The target is a four helix bundle protein from Sphingobacteriaceae.

Target sequence: MRDFKKLEVWKKSHELNLFVYSNLLPKFPLSEHQDLLSQTKKAAFAISSNIVKGCGKFREVDFALYLEAALGAVYELEFCCLLSSDLAYFNSDEQLKTTQLLDEVKAMLIGIIRKINNKRSAGDKRFSLTGL

Starting antibody Fv, numbered sequentially along each chain: VH: QVQLTESGPGLVAPSQSLSITCTVSGFSLSSASMHWVRQPPGKGLEWLVVIWSLGSTSYNSALKSRLSISKDNSKSQVFLKMNSLQTDDTAMYYCARLGAEDYWGQGTTLTVSS VL: DIELTQSPATLSVTPGDSVSLSCRASQSIKDGTHWYQQKSHESPRLLIKYGSQLESGIPSRFSGSGSGTDFTLSINSVETEDFGMYFCQQALELPYTFGGGTKLEIK

Structure prediction before any mutation:
């Protein structure tokens, strides 16, 4: 078990969520409020919430499973932001800041997952990023 | 420090082709769309084409048969080509990131004249 | 294609006057209207997004209103730097289209 508030990856994901909620969600036109806005909001939230859920697990393999779910949500948010950028919902500064925060969270998640998988490389293949 | 700069031939004879380049700085073409818009002298604005971040394109249907857009992400350049030029293609040509911010190039003038 | 009709074509005013510029769409575009200012020999400058969102760095004397088919750009107390052309753009669907423009000129 871990205190999620002490994890650097969670702190960065919280910073990402504050930016999404405060700076990106208000930029969507009304036509997207039930669609791309909703999807963007859900993806951003899922990053932090999966890290938090993982922190409640006793086994390292279960923690890594939730970090993999958080990583999936990072990719989903990246997709939402790319589409939003193409549709010009965000300006270039908003796009650059979001990409920076996403890439930092992505890198931290991958690093932790690999460290856990290396410690368990002989043990449990179902919960690793095998093949990479 | 976003900057968009168009460059083109200036003067072209009728029936020939236009090729203009938009050079960008301050953001990545791999994660942003780029539009072309033209403005005939003393007239309004006409949207021409978009190239999306991953390279797909959407054209103004009235001009689609004569337009081609491409880009080179590594050079931060977008290329517009227009075939079969006529005198009514005389205009200022802008590259722009429409709707996101006030990111219009200064434009490049095309004159189609014999 | 969605046509935008701007009126009036020309609006002559004295600095300090308050004015309204009209943009009408041939079909509903919801809040999908942008407003641009263009001064002589310059590129267009975005003022208002999605009917009413004031762009960063644009003076608060500019405001936008409307939805559906009828949109208005308002300028409270016109200043000398405000003279020029104003265009609306529909941004709901491709092809994006622009209105014919309203010229704001000194009386």
């Amino acid at each position: 078990m871990r205190d999620f508030k002490k994890l650097e990856v969670w702190k960065k994901s919280h910073e990402l969520n504050l930016f999404v909620y405060s700076n990106l969600l208000p930029k969507f036109p009304l036509s997207e409020h039930q669609d791309l806005l909703s999807q963007t909001k859900k993806a951003a939230f899922a990053i932090s919430s999966n890290i938090v859920k993982g922190c409640g697990k006793f086994r390292e393999v279960d923690f890594a499973l939730y970090l993999e779910a958080a990583l999936g949500a990072v990719y989903e948010l990246e997709f939402c932001c790319l589409l939003s950028s193409d549709l010009a919902y965000f300006n270039s500064d908003e796009q650059l800041k979001t990409t920076q925060l996403l890439d930092e969270v992505k890198a931290m998640l991958i690093g932790i997952i690999r460290k856990i998988n290396n410690k368990r490389s002989a043990g449990d293949k179902r919960f690793s990023l095998t093949g990479l | 420090q976003v900057q968009l700069t168009e460059s083109g031939p200036g003067l072209v004879a009728p029936s020939q082709s236009l090729s203009i380049t938009c050079t960008v700085s301050g953001f990545s073409l791999s994660s942003a769309s780029m539009h072309w818009v033209r403005q005939p002298p003393g007239k309004g604005l006409e949207w021409l084409v978009v190239i999306w971040s991953l390279g797909s394109t959407s054209y103004n249907s009235a001009l689609k048969s004569r337009l081609s857009i491409s880009k080179d992400n590594s050079k931060s350049q977008v290329f517009l080509k227009m075939n079969s030029l006529q005198t009514d293609d005389t205009a200022m040509y802008y590259c722009a990131r429409l709707g996101a911010e006030d990111y219009w190039g200064q434009g490049t003038t095309l004159t189609v004249s014999s | 294609d969605i046509e935008l009709t701007q009126s009036p074509a020309t609006l002559s005013v004295t600095p300090g006057d308050s004015v309204s510029l009209s943009c009408r769409a041939s079909q509903s575009i919801k809040d999908g209207t942008h407003w641009y200012q263009q001064k002589s020999h310059e590129s267009p400058r975005l003022l208002i997004k999605y009917g009413s969102q004031l762009e960063s760095g644009i003076p608060s004397r500019f405001s936008g209103s409307g939805s559906g088919t009828d949109f208005t750009l308002s300028i409270n107390s016109v200043e000398t730097e405000d003279f020029g052309m104003y265009f609306c753009q529909q941004a709901l669907e491709l092809p994006y289209t622009f209105g014919g423009g309203t010229k704001l000129e000194i009386k």

All structures and binding effects described here are computed predictions, not measurements.

After heavy-chain Ser53→Thr + Ser56→Ile, the binder is predicted to hold the target about as tightly as the starting design does. In CDR-H2, Thr53 keeps serine's hydrogen bonds to target Asp86 and adds packing against target Leu82, while position 56 stays out of contact. Light-chain Asp31 gains hydrogen bonds to target Ser31, but packing on target Leu30, Ala88 and Tyr89 is lost. The starting design remains the incumbent.

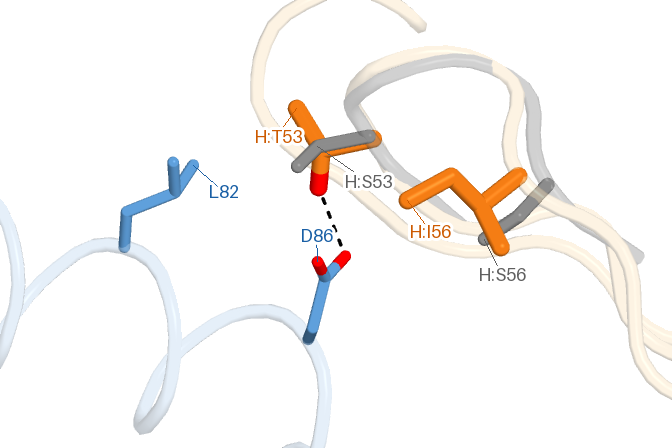
Heavy-chain Ser53→Thr + Ser56→Ile near target Leu82 and Asp86, with old side chains gray, new ones orange and target residues blue. The close-ups each come from a single predicted structure, whose polar contacts are dashed; the text follows the consensus of the predictions, so the two can differ.

Heavy-chain Leu98→Ile + Glu101→Thr + light-chain Asp31→Asn leaves the modelled binder no more or less sticky. In CDR-H3, Thr101 gives up packing on target Asn91 and a hydrogen bond to target Ser92, while Ile98, like leucine, only grazes target Ala88. In CDR-L1, Asn31 loses aspartate's contacts with target Pro29 and Leu30. The contacts do not explain why these losses are tolerated, and the edits are not kept.

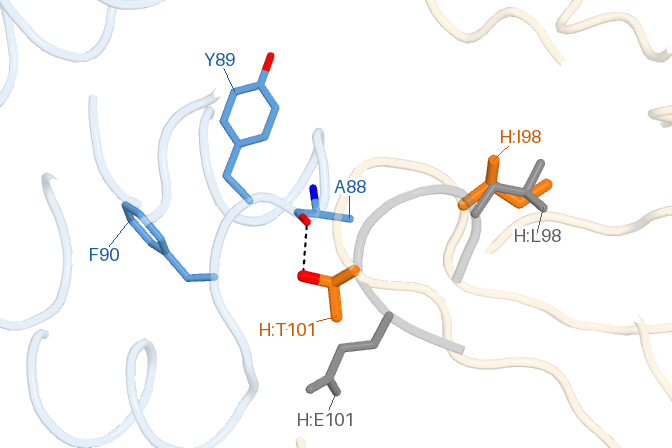
Heavy-chain Glu101→Thr + Leu98→Ile near target Ala88, Tyr89 and Phe90, with the old binder laid onto the new pose.

Heavy-chain Glu101→Val, compared with the incumbent, is predicted to enhance affinity. Valine keeps the packing on target Asn91 but loses the hydrogen bond to target Ser92. Heavy-chain Arg97 now bonds to the backbone of target Ser85, and heavy-chain Ala100 shifts its packing from target Ala88 to Tyr89. A compact, uncharged side chain may sit better than a carboxylate beside a loop that leads into acidic target Asp93 and Glu94. This candidate becomes the incumbent.

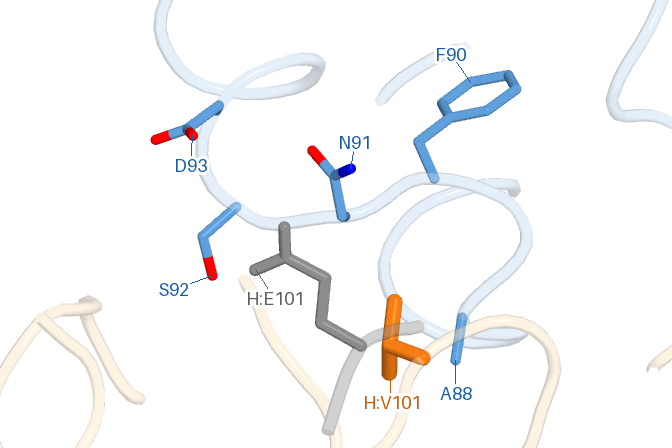
Heavy-chain Glu101→Val beside target Ala88, Phe90, Asn91, Ser92 and Asp93.

The light-chain Tyr50→Pro variant shows poorer predicted binding. The CDR-L2 tyrosine lies against target Pro29 and Tyr89, whereas proline makes no lasting contact. Its small ring probably cannot cover these two loop residues as an aromatic one does. Tyr50 stays.

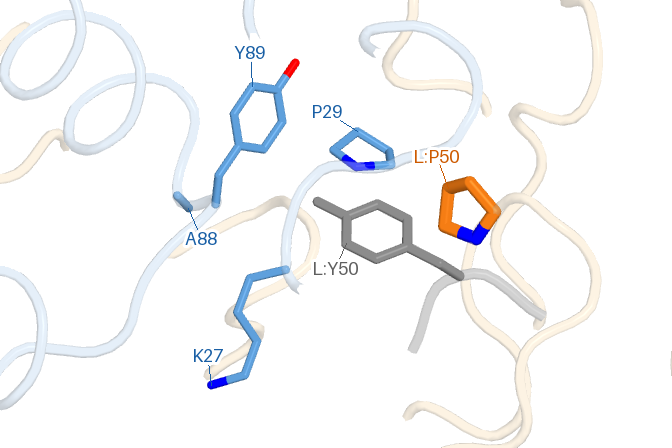
Light-chain Tyr50→Pro near target Lys27, Pro29, Ala88 and Tyr89.

After heavy-chain Arg97→Phe + Leu98→Asn + light-chain Lys30→Ala, the binder is expected to hold on far more loosely than the incumbent, and it cannot be placed reliably on the target. Phenylalanine cannot make arginine's hydrogen bond to target Ser85, asparagine is polar where leucine skirts target Leu87 and Ala88, and alanine lacks the reach with which lysine meets target Ser31. Any of these may contribute, and all are discarded.

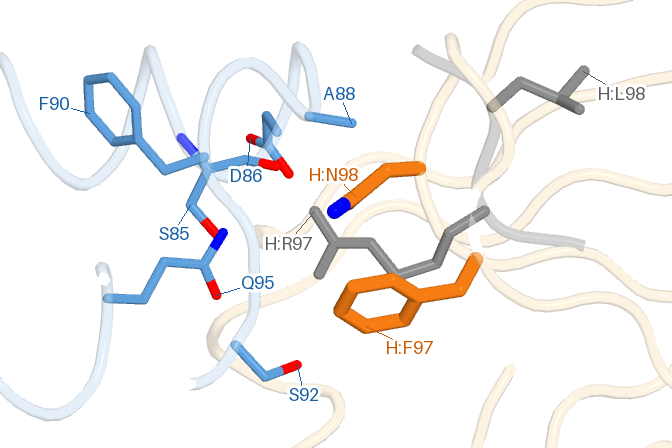
Heavy-chain Arg97→Phe + Leu98→Asn laid onto the earlier pose, near target Ser85, Asp86, Ala88, Phe90, Ser92 and Gln95.

Heavy-chain Ser31→Gly + Leu98→Ile + Ala100→Arg renders the binder stickier in the prediction. Arg100 retains alanine's backbone pairing with target Ala88 and packing on Tyr89. It adds a salt bridge to target Glu94, a hydrogen bond to the Tyr89 backbone and packing on target Lys27, despite their like charges. In CDR-H1, Gly31 bonds through its backbone to target Gln95 as well as Ser85, while Ile98 remains marginal. Heavy-chain Ser33 loses a backbone bond to target Asp86, and light-chain Tyr50 slips off target Tyr89. Arginine is the likeliest contributor, though it is not tested alone. All three edits are carried forward.

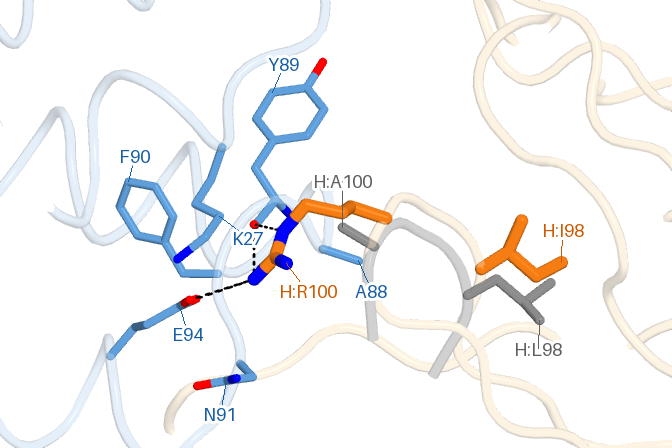
Heavy-chain Ala100→Arg + Leu98→Ile with target Lys27, Ala88, Tyr89, Phe90, Asn91 and Glu94.

Heavy-chain Ser33→Ala + Met34→Val + Val101→Glu is predicted to reduce affinity sharply relative to the incumbent. Ala33 still lies against target Asp86, and position 34 makes no contact. Glu101 reaches target Asn91 and Ser92 but loses valine's backbone pairing with Ala88 and packing on Ala88 and Phe90. Heavy-chain Arg97 trades target Ser85 and Ala88 for Ser92, and heavy-chain Arg100 loses its salt bridge to target Glu94. The added negative charge may disturb this arrangement. The incumbent stands.

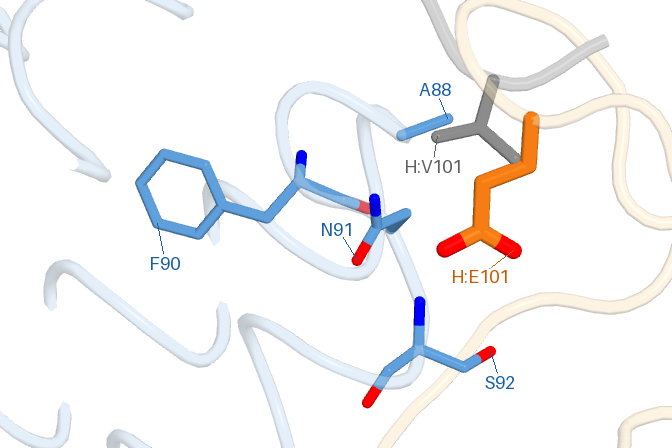
Heavy-chain Val101→Glu beside target Ala88, Phe90, Asn91 and Ser92.

The heavy-chain Ser33→Ala + light-chain Ala91→Leu variant shows better predicted binding. Ala33 loses the hydroxyl's bond to the backbone of target Asp86 but preserves the packing, and position 91 in CDR-L3 has no persistent contact before or after. Heavy-chain Arg97 exchanges packing on target Ala88 for a backbone bond with target Phe90, while heavy-chain Gly31 releases target Ser85. These shifts give no clear reason for the gain. Both edits enter the incumbent.

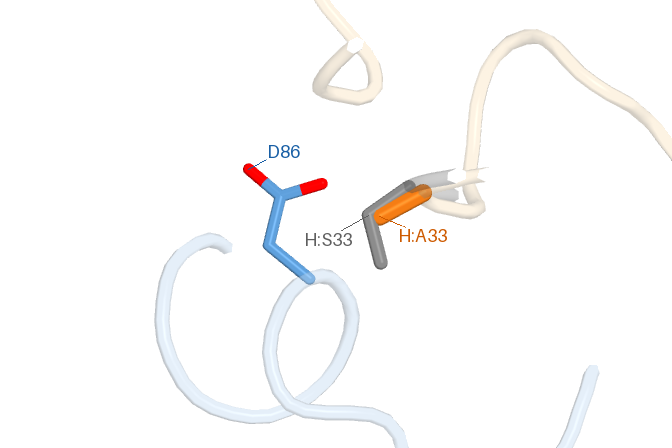
Heavy-chain Ser33→Ala against target Asp86.

After heavy-chain Leu54→Phe + Ile98→Ala, the computed hold on the target is much looser than the incumbent's, and no dependable complex forms. Leu54 rests on target Leu82, where a rigid ring may not fit. Ile98 only brushes target Leu87 and Ala88, but its bulk may support CDR-H3. The effects cannot be separated, and neither edit is kept.

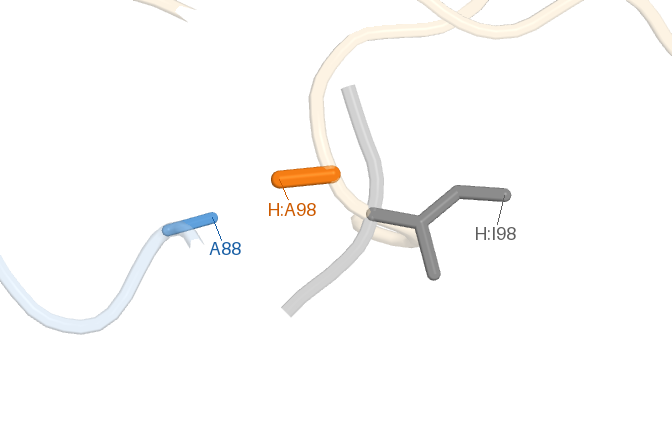
Heavy-chain Ile98→Ala laid onto the earlier pose, near target Ala88.

Heavy-chain Ser30→Thr + Met34→Val + Ser58→Asn makes the modelled binder stickier toward the target. None of these positions holds a contact before or after, and heavy-chain Arg97 loses its bonds to the backbone of target Ser85 and Phe90. The contacts leave the gain unexplained, though an indirect effect on loop shape is possible. This candidate becomes the incumbent.

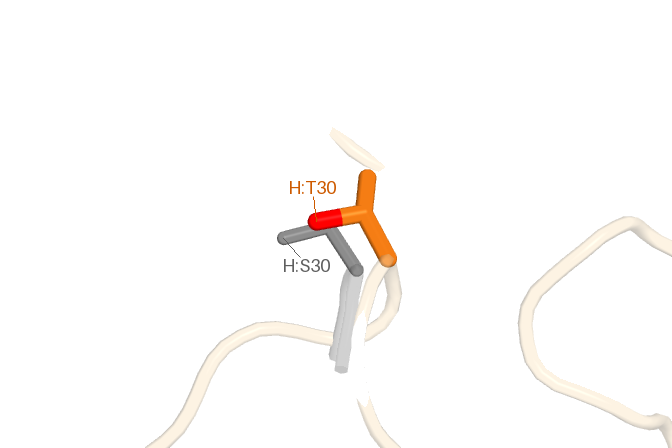
Heavy-chain Ser30→Thr, with no target residue close enough to draw.

Heavy-chain Ser56→Ile + Val101→Glu + light-chain Ile29→Val, compared with the incumbent, is predicted to lower affinity. The edits at 56 and 29 make no contact. Glu101 keeps the backbone pairing with target Ala88 and packs on target Phe90 and Asn91, but heavy-chain Arg100 loses its bonds to target Tyr89 and Glu94. A neighboring carboxylate plausibly competes for the arginine or repels the target's glutamate. The edits are dropped.

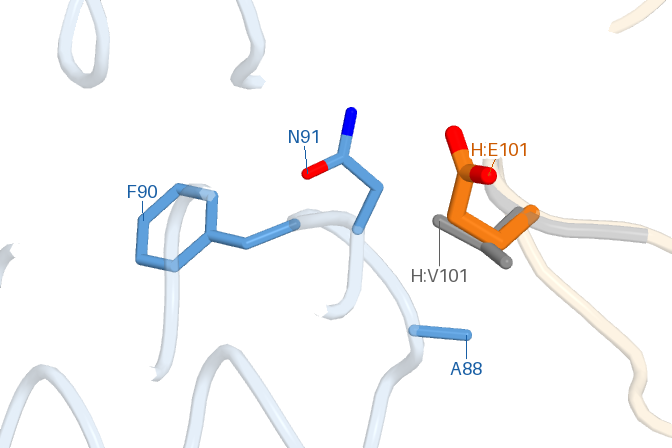
Heavy-chain Val101→Glu with target Ala88, Phe90 and Asn91.

The heavy-chain Leu54→Ile + light-chain Tyr50→Trp + Tyr96→Gln variant shows much poorer predicted binding. Trp50 covers target Pro29 and Tyr89 as tyrosine does, but Ile54 loses target Leu82 and Gln96 loses a light touch on target Leu87. New heavy-chain hydrogen bonds to target Ser85 and Asp86 do not compensate. Lost hydrophobic contact is a plausible cause, and the incumbent stands.

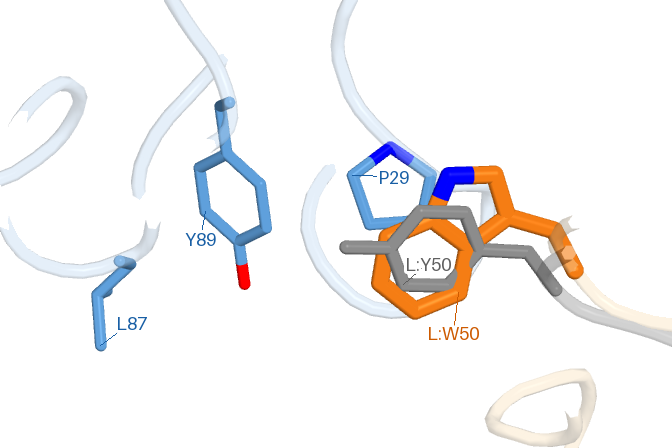
Light-chain Tyr50→Trp with target Pro29, Leu87 and Tyr89.

After heavy-chain Phe27→Trp + Leu54→Val + light-chain Tyr50→Leu, the binder is expected to grip far more loosely than the incumbent, and its position on the target is uncertain. The edits enlarge a residue at the fringe of target Ser92, shorten the one on target Leu82 and remove the ring on target Pro29 and Tyr89. Weakening two packing sites at once may be responsible. None is retained.

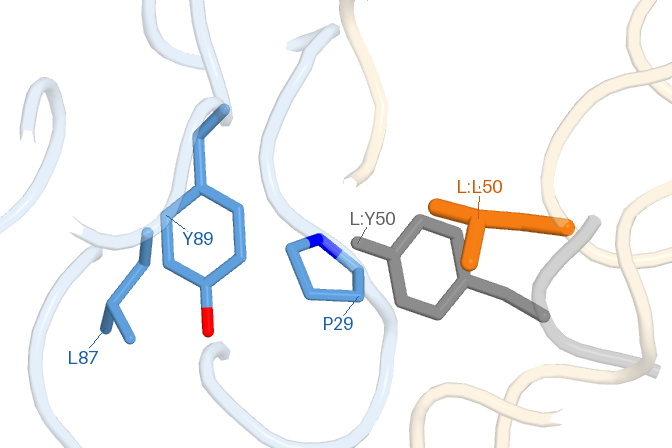
Light-chain Tyr50→Leu near target Pro29, Leu87 and Tyr89.

Heavy-chain Val101→Glu + light-chain Gly32→Val renders the binder far less sticky in the model. Glu101 reproduces valine's contacts with target Ala88 and Asn91, yet heavy-chain Arg100 again loses its bonds to target Tyr89 and Glu94, which points toward charge. Val32 edges up to target Ser31, where glycine has no contact, and may crowd light-chain Asp31, which loses its hydrogen bond to that serine's side chain. The incumbent is unchanged.

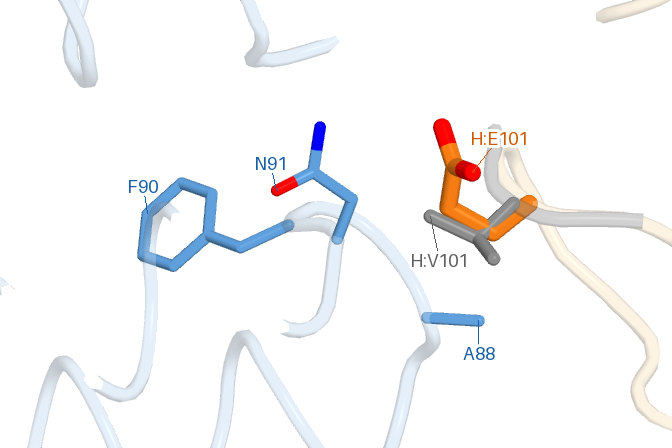
Heavy-chain Val101→Glu next to target Ala88, Phe90 and Asn91.

Heavy-chain Ile98→Tyr is predicted to reduce affinity greatly compared with the incumbent, leaving no trustworthy bound structure. This single edit shows that a residue in only slight contact with target Leu87 and Ala88 can matter. Since leucine and isoleucine are accommodated, while candidates with alanine, asparagine or tyrosine are not, the site probably needs a medium-sized aliphatic group. Ile98 stays.

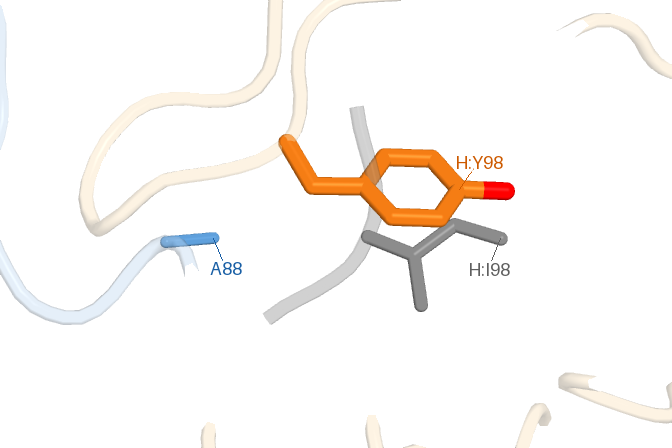
Heavy-chain Ile98→Tyr laid onto the earlier pose, near target Ala88.

The heavy-chain Leu54→Met + light-chain Ser52→Thr variant shows essentially unchanged predicted binding. Met54 packs on target Leu82 as leucine does, and light-chain position 52 remains out of contact. Flexible methionine may fit where phenylalanine or the β-branched isoleucine and valine do not, although each comes with other edits. The incumbent is retained.

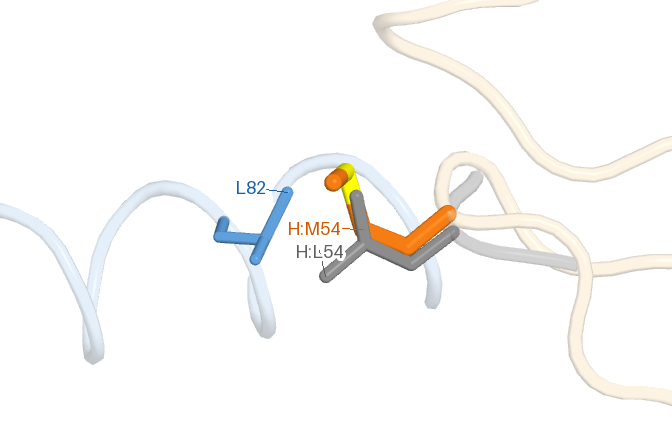
Heavy-chain Leu54→Met against target Leu82.

The best design is the tenth candidate, predicted to bind far better than the start. It carries heavy-chain Ser30→Thr + Ser31→Gly + Ser33→Ala + Met34→Val + Ser58→Asn + Leu98→Ile + Ala100→Arg + Glu101→Val + light-chain Ala91→Leu.

Final sequence: VH: QVQLTESGPGLVAPSQSLSITCTVSGFSLTGAAVHWVRQPPGKGLEWLVVIWSLGSTNYNSALKSRLSISKDNSKSQVFLKMNSLQTDDTAMYYCARIGRVDYWGQGTTLTVSS VL: DIELTQSPATLSVTPGDSVSLSCRASQSIKDGTHWYQQKSHESPRLLIKYGSQLESGIPSRFSGSGSGTDFTLSINSVETEDFGMYFCQQLLELPYTFGGGTKLEIK

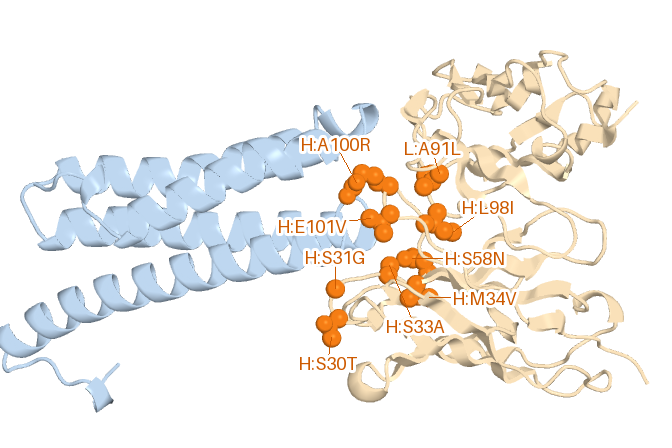
The final complex, with the target pale blue, the binder pale orange and side chains that differ from the start as orange spheres.

The predictions favor a binder that pairs its CDR-H3 backbone with target Ala88, with arginine at heavy-chain 100 reaching target Tyr89 and Glu94, a small nonpolar residue at 101 against target Asn91, and a medium aliphatic residue at 98. Around target Asp86, they favor heavy-chain Ala33 and Trp52 for packing and a hydroxyl at 53 for hydrogen bonding, with leucine or methionine at 54 on target Leu82. On the light chain, they favor an aromatic ring at 50 over target Pro29 and Tyr89, with Lys30 and Asp31 meeting target Leu30 and Ser31. They most clearly disfavor glutamate at heavy-chain 101, tyrosine at heavy-chain 98 and proline at light-chain 50. On evidence from combined edits only, small or polar residues at heavy-chain 98 and aromatic or β-branched residues at heavy-chain 54 are also best avoided.